# Side-chain changes in a minibinder for single-stranded DNA-binding protein

The target is single-stranded DNA-binding protein from Enterobacterales.

Target sequence: MNKPEMRKAKSIRITTSGMVIKAPERVKTATGKVMATMTIQAESDKRSPYPLKIVAFDINALELMTCQKGNKVTATGRYEWFNGYQLTGAQIVTG

Starting binder sequence: SKIMSLLRAIRELKELLKKADKLSNKKLVKKAVAILKEQTRNNPEALMNLEPVLEQIVDADSKREIKRLIRKLIRRVKKELKKEIKKAQ

Predicted structure:
Amino acid sequence: MNKPEMRKAKSIRITTSGMVIKAPERVKTATGKVMATMTIQAESDKRSPYPLKIVAFDINALELMTCQKGNKVTATGRYEWFNGYQLTGAQIVTG
Amino acid sequence: SKIMSLLRAIRELKELLKKADKLSNKKLVKKAVAILKEQTRNNPEALMNLEPVLEQIVDADSKREIKRLIRKLIRRVKKELKKEIKKAQ
Repeated sequence: MNKPEMRKAKSIRITTSGMVIKAPERVKTATGKVMATMTIQAESDKRSPYPLKIVAFDINALELMTCQKGNKVTATGRYEWFNGYQLTGAQIVTG
Repeated sequence: SKIMSLLRAIRELKELLKKADKLSNKKLVKKAVAILKEQTRNNPEALMNLEPVLEQIVDADSKREIKRLIRKLIRRVKKELKKEIKKAQ
């Protein structure tokens, strides 16, 4: 399903699961806020699993930093196309 | 209440320290982050003040250093607790 073009930039939050394929790394923001990114191979009912960049801030970024490649995680966030599929404002969902 | 959440954070961090030698470094760090995330979800001011210590914990390389930093975190949570008690007066 081509969801990014249909629902891009709306307040659409999704929850998705996948294996971490690129380990988390911290990124310095212009304001000094803690930011971290990682990439998962996101599972989907509608298509083949695909790379999905998870972007998180502050405490959620520190939580991301506790993940490692090969971990299976579930994350929620705003689904956006920004030079690739992303979950922004994301957090790890327990359970 | 903010006071009760900070008290729970202190209790849970102390219990985590008691178990620390039985946990892997990564699991110990993950649990410390989870405790603070839960107990500060409605207290962003406290989280902002505690976040630098959490960053040190995430970066720590040894069990001994992680334990030392968790003790530091407990001291900082107690400081935030005192602020909240003063606000309630």

All structures and binding outcomes here are computational predictions, and none has been measured.

## Trial 1: E55Y

The starting design is the first reference, meaning the best design so far. Its E55 forms a salt bridge with target R26 and rests against target L62. How does tyrosine fare here?

The variant ranks worse, and the reference stays. No reliable pose is predicted for it, but tyrosine cannot form a salt bridge, so the lost negative charge is a likely cost.

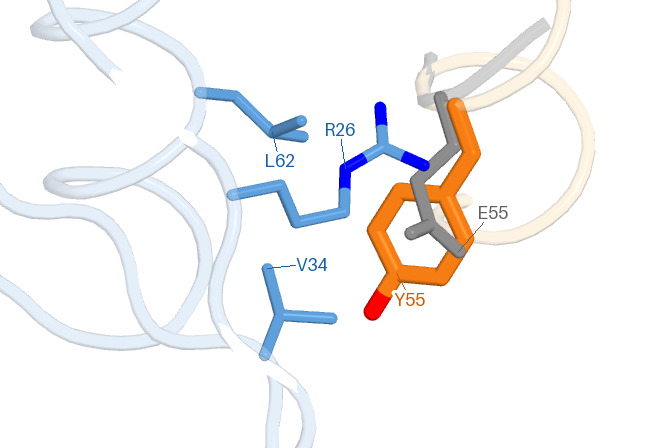
E55Y is shown with the old side chain in gray, the new one in orange, and target R26, V34 and L62 in blue. These views use one predicted model apiece and draw its polar contacts as dashes; the description keeps to bonds found in a majority of the models.

## Trial 2: K30E/V58F

Binder K30 lies against target T66 and hydrogen-bonds to it, while binder V58 touches target L62 and M65. What follows from a charge reversal paired with an aromatic ring?

Predicted affinity is far lower, and both changes are dropped. The binder cannot be placed with confidence. Phenylalanine may be too bulky for the site, though its effect cannot be separated from that of K30E.

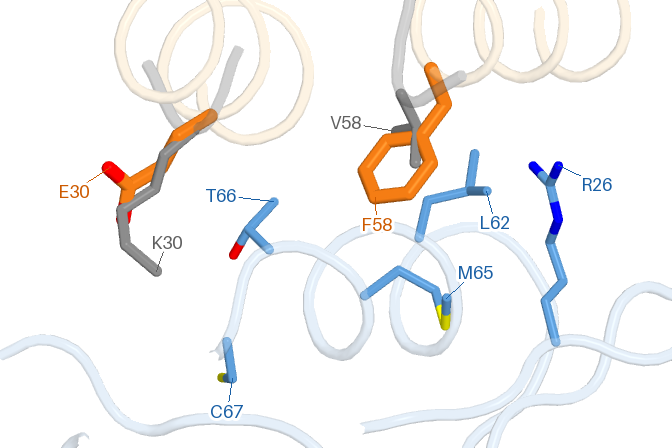
K30E/V58F is shown with target R26, L62, M65, T66 and C67.

## Trial 3: V33A/D59E

Binder V33 sits against target E63, and binder D59 forms a salt bridge with target R26. What happens when the first is shortened and the second lengthened?

The pair is predicted to be very damaging and is not kept. The bound arrangement is uncertain. Alanine may give up useful packing, or glutamate may misplace the charge that meets R26.

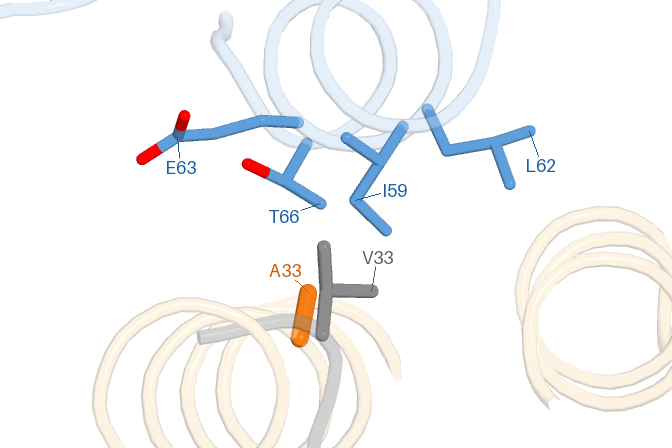
V33A appears with target I59, L62, E63 and T66.

## Trial 4: V58I

V58, in binder helix 3, contacts target L62 and M65. Does one extra carbon matter?

The change is predicted to be tolerated, ranking about level with the reference, which keeps valine. Isoleucine touches the same residues, probably because it shares valine's hydrophobic character and its branching near the backbone.

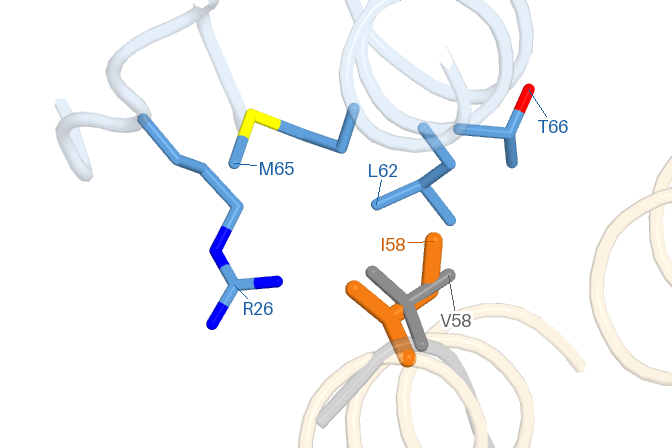
V58I is drawn with target R26, L62, M65 and T66.

## Trial 5: L54F/E55D

Binder L54 and E55 both lean on target L62, and E55 also pairs with target R26. How does the design respond to a ring at 54 and a shorter acid at 55?

It ranks far worse, so neither change is retained. No dependable pose emerges. Crowding around L62 and a poorer reach toward R26 are both plausible, and this trial cannot tell them apart.

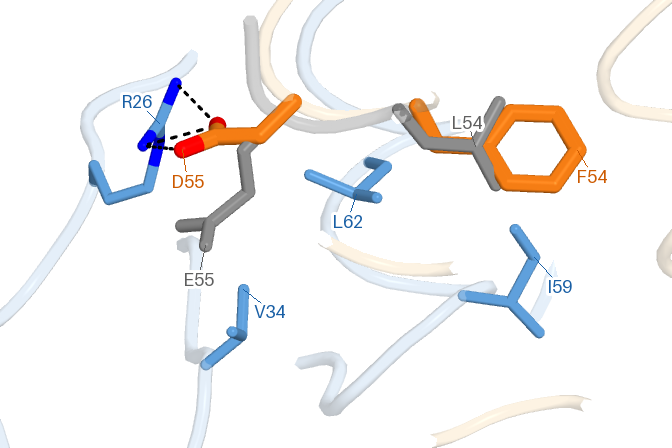
L54F/E55D is shown with target R26, V34, I59 and L62.

## Trial 6: K37M

K37, in binder helix 2, lies against target I59 and E63, forms a salt bridge with E63, and hydrogen-bonds to target N60 and Q91. What does methionine, similar in length, do here?

Predicted affinity decreases sharply, and lysine stays. The variant has no well-defined placement. Methionine could mimic lysine's hydrocarbon stem but lacks its charged amino group, which suggests that the polar interactions are what count.

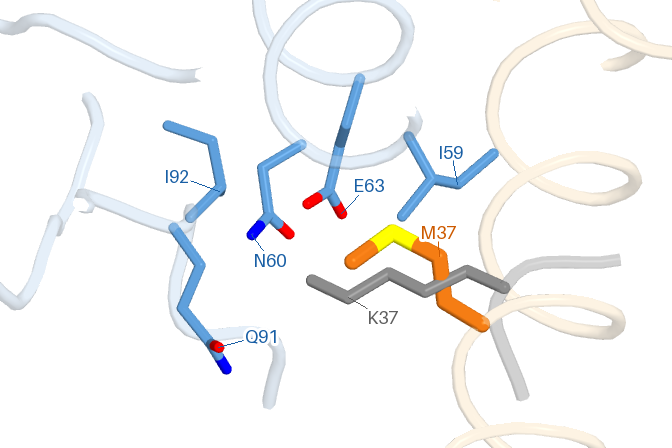
K37M appears with target I59, N60, E63, Q91 and I92.

## Trial 7: E51V

E51, in binder helix 3, touches target D58, bringing negative charges close together. What is the effect of a small, uncharged side chain?

Predicted affinity is about the same, and the reference is unchanged. Valine only grazes target V34 and L62, so any relief from repulsion may be offset by the loss of packing.

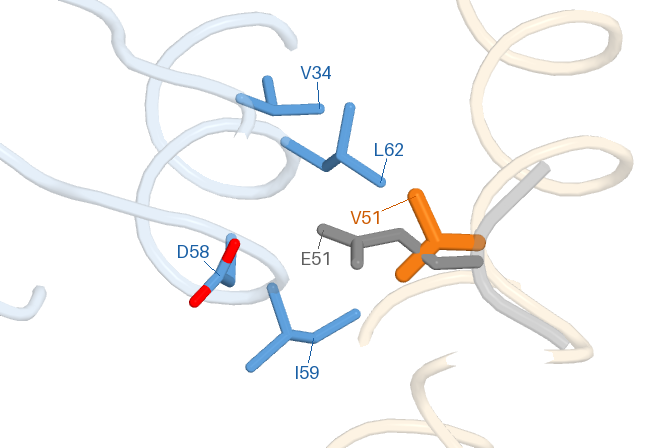
E51V is drawn with target V34, D58, I59 and L62.

## Trial 8: E51R

Binder E51 still sits against the like-charged target D58. How does a positive charge compare?

The change is predicted to be damaging and is set aside. Arginine could in principle pair with D58, but there is no trustworthy pose to show this or to explain the result. An opposite charge alone does not appear to be enough.

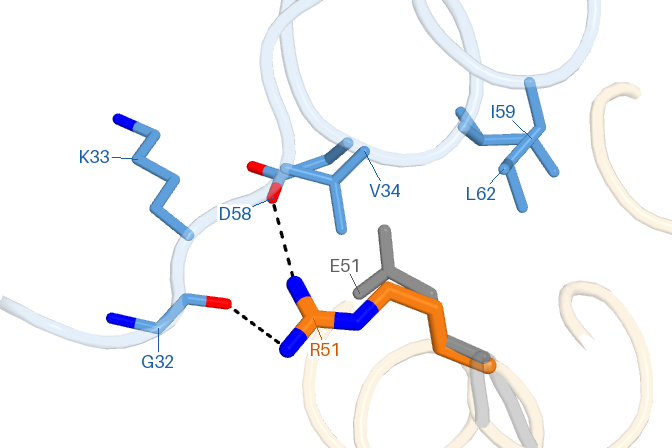
E51R is shown with target G32, K33, V34, D58, I59 and L62.

## Trial 9: V33L

V33, in binder helix 2, rests on target E63. What comes of lengthening it to leucine?

Predicted affinity increases, and this variant becomes the reference. L33 keeps the E63 contact and also reaches target L62. Elsewhere, binder K26 loses touch with target Q68, and binder K30 loses its hydrogen bond to target T66. The added hydrophobic packing seems to outweigh those losses.

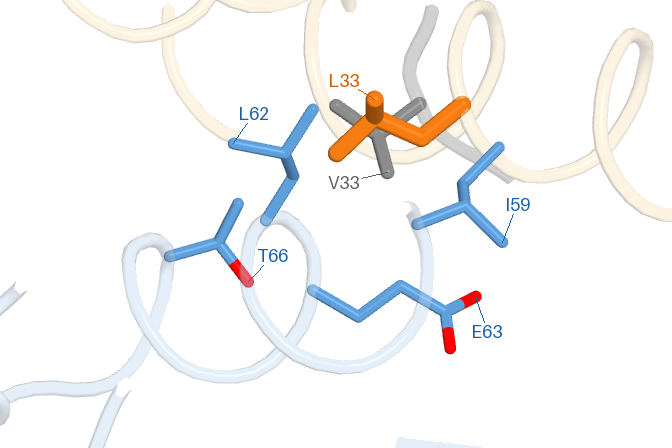
V33L appears with target I59, L62, E63 and T66.

## Trial 10: E55L

In the reference carrying V33L, binder E55 touches target V34 and L62 and shows no salt bridge. Does leucine suit these hydrophobic neighbours?

The variant ranks worse, so glutamate remains. Leucine lies against target R26 instead of V34 and L62. A nonpolar side chain is probably a poorer partner for that arginine than an acid can be.

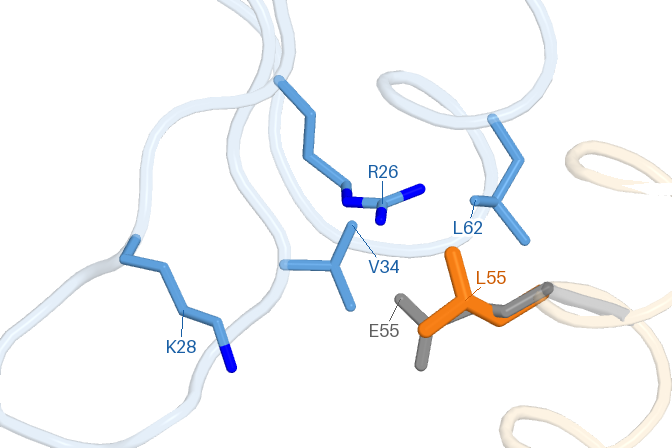
E55L is drawn with target R26, K28, V34 and L62.

## Trial 11: L36M/N42V

In binder helix 2, L36 only brushes target I59, and N42 has no consistent contact with the target. What do methionine and valine do at these positions?

Together they are predicted to be advantageous, and both join V33L in the reference. M36 still only brushes I59 and V42 makes no lasting contact, although binder E51 now meets target V34. The contacts do not clearly explain the gain. A subtle shift in the helices is possible, and neither change can be credited alone.

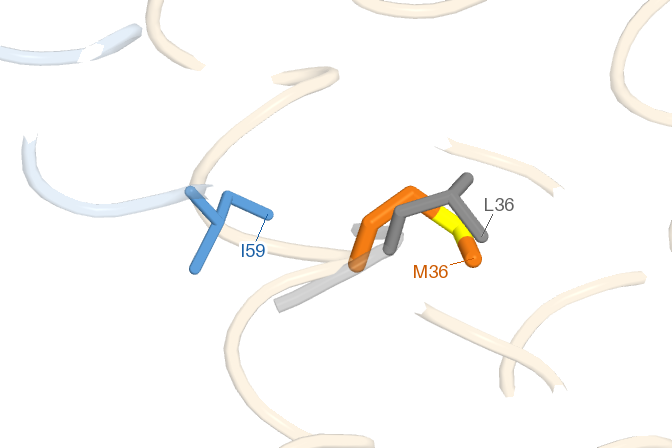
L36M is shown with target I59.

## Trial 12: E55L

In the updated reference, binder E55 forms salt bridges with target R26 and K28 and touches target L62. How does leucine fare in this setting?

Predicted affinity is much lower, and the change is dropped. Leucine contacts R26 and L62 but cannot pair with either positive charge. The penalty is larger than in trial 10, plausibly because this reference has salt bridges at 55 to lose.

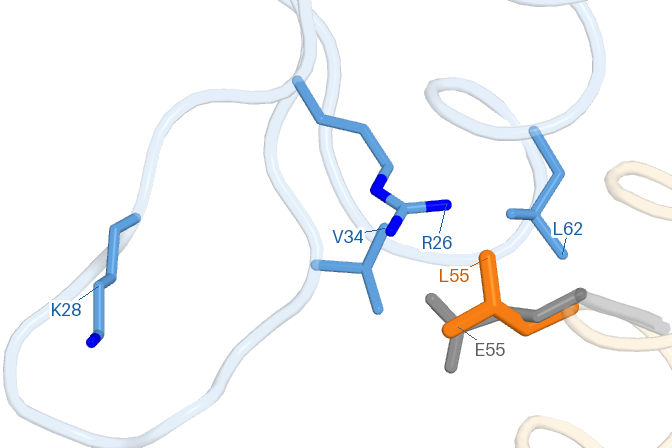
E55L appears with target R26, K28, V34 and L62.

## Trial 13: E51D

Binder E51 now lies against target V34 while remaining near the negative charge of target D58. What if the acid is one carbon shorter?

The design ranks worse, and the reference holds. D51 has no stable target contact. Binder L50 picks up target V34, D58 and L62, while binder L47 loses target I59. Aspartate apparently lacks the reach to pack here, and the rearranged contacts do not seem to compensate.

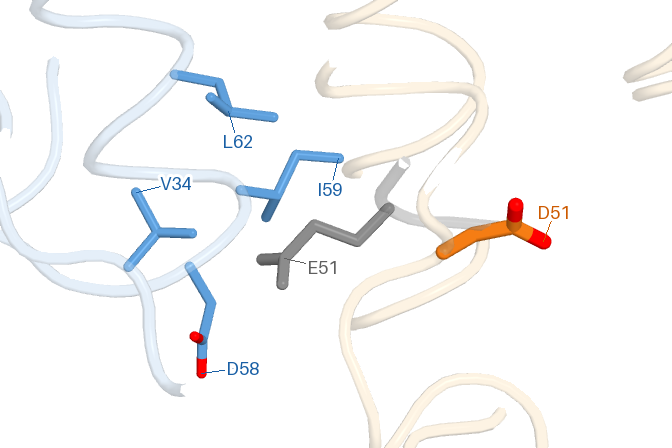
E51D is drawn with target V34, D58, I59 and L62.

## Trial 14: R68K

R68, in binder helix 4, makes no persistent contact with the target. Does exchanging it for lysine have an effect?

The variant ranks about the same, and arginine is retained. Lysine also stays clear of the target, so preserving the charge away from the interface probably disturbs little.

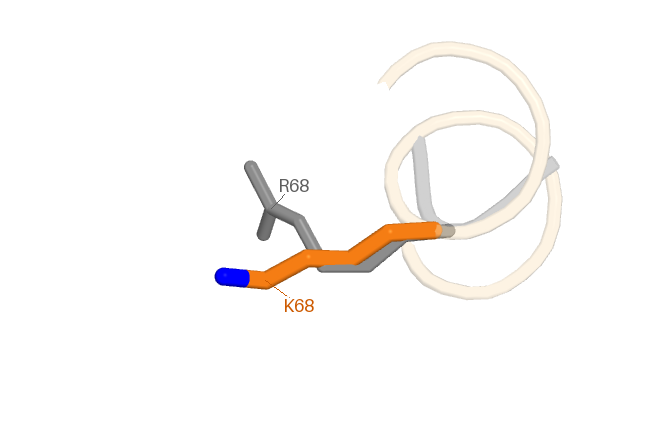
R68K is shown with no target residue close enough to be drawn.

## Trial 15: K30M

Binder K30 rests against target T66, without the hydrogen bond it has in the starting design. What happens when methionine takes its place?

The change is predicted to be tolerated but brings no clear gain, so it is not carried forward. M30 still touches T66, and binder V58 regains contact with target M65. The packing at 30 seems not to require a positive charge.

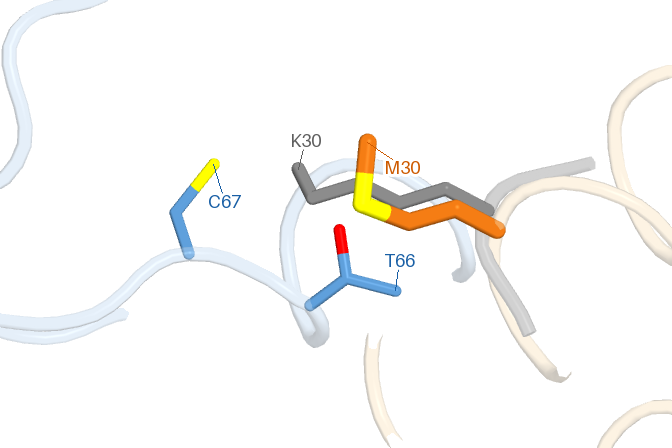
K30M appears with target T66 and C67.

## Trial 16: V58M

In the reference, binder V58 contacts target L62. How does a longer, more flexible hydrophobic side chain compare?

Predicted affinity decreases greatly, and valine stays. Methionine touches both L62 and target M65, so the contacts alone do not account for the drop. Since isoleucine is tolerated and the pair containing V58F ranks far worse, the site may prefer a compact side chain that branches near the backbone.

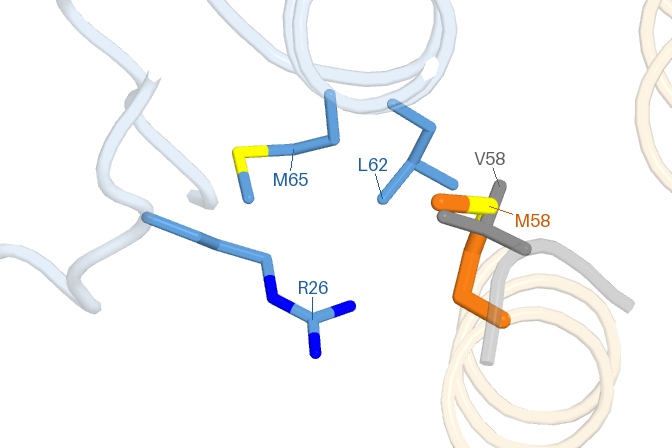
V58M is drawn with target R26, L62 and M65.

## Trial 17: E55D

Binder E55 pairs with target R26 and K28 and lies against target L62. What does aspartate do here without an accompanying change at 54?

Predicted affinity is lower, so the reference keeps glutamate. D55 holds the R26 salt bridge and the L62 contact but loses the bridge to K28. Length therefore appears to matter as well as charge.

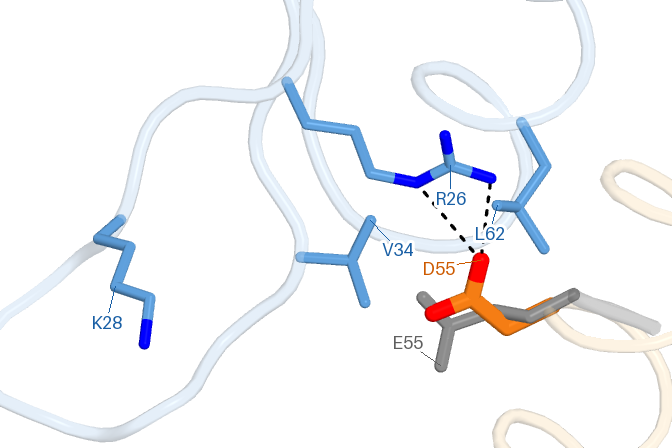
E55D is shown with target R26, K28, V34 and L62.

## Trial 18: E51M

Binder E51 touches target V34 and sits near the like-charged target D58. What is the result of an uncharged side chain of similar length?

The variant ranks better and becomes the reference. M51 settles against target V34, D58, I59 and L62. Methionine probably removes the repulsion while reaching a largely hydrophobic patch. That reading fits the other variants, since valine is neutral but short, aspartate is short and charged, and arginine is long but charged.

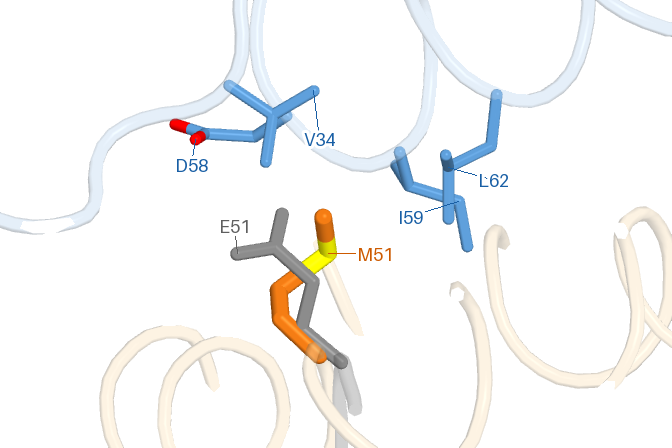
E51M appears with target V34, D58, I59 and L62.

## V33L/L36M/N42V/E51M and what the target wants

The best design overall carries V33L/L36M/N42V/E51M. It ranks far better than the start, and its interface is predicted with confidence.

Final binder sequence: SKIMSLLRAIRELKELLKKADKLSNKKLVKKALAIMKEQTRVNPEALMNLMPVLEQIVDADSKREIKRLIRKLIRRVKKELKKEIKKAQ

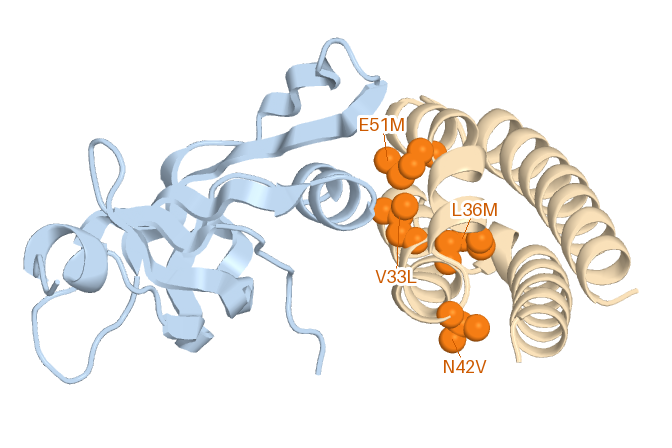
The whole final complex is shown with the target in pale blue, the binder in pale orange, and side chains that differ from the start as orange spheres.

The predictions favor hydrophobic packing from binder helices 2 and 3 around target V34, I59 and L62. Leucine at binder position 33 and methionine at 51 each improve the ranking as single changes, apparently by reaching more of this surface. Binder L47 and L54 sit on the same patch in the starting design, though neither is tested alone. Position 58 does best with valine or isoleucine, so extra size is not useful everywhere.

Around that patch, the predictions favor well-placed charges. Binder position 37 calls for lysine, which in the final model pairs with target E63 and hydrogen-bonds to target Q91 and the backbone of target I92. Position 55 calls for glutamate, within reach of target R26 and K28. Binder D59 also pairs with R26, although no trial isolates its role. Binder positions 30 and 68 are more forgiving, accepting methionine and lysine respectively.

The changes to avoid, by these predictions, are removing the charge at binder position 37 or 55, shortening the acid at 55, placing aspartate or arginine at 51, and putting methionine at 58. K30E/V58F, V33A/D59E and L54F/E55D are strongly disfavored as pairs.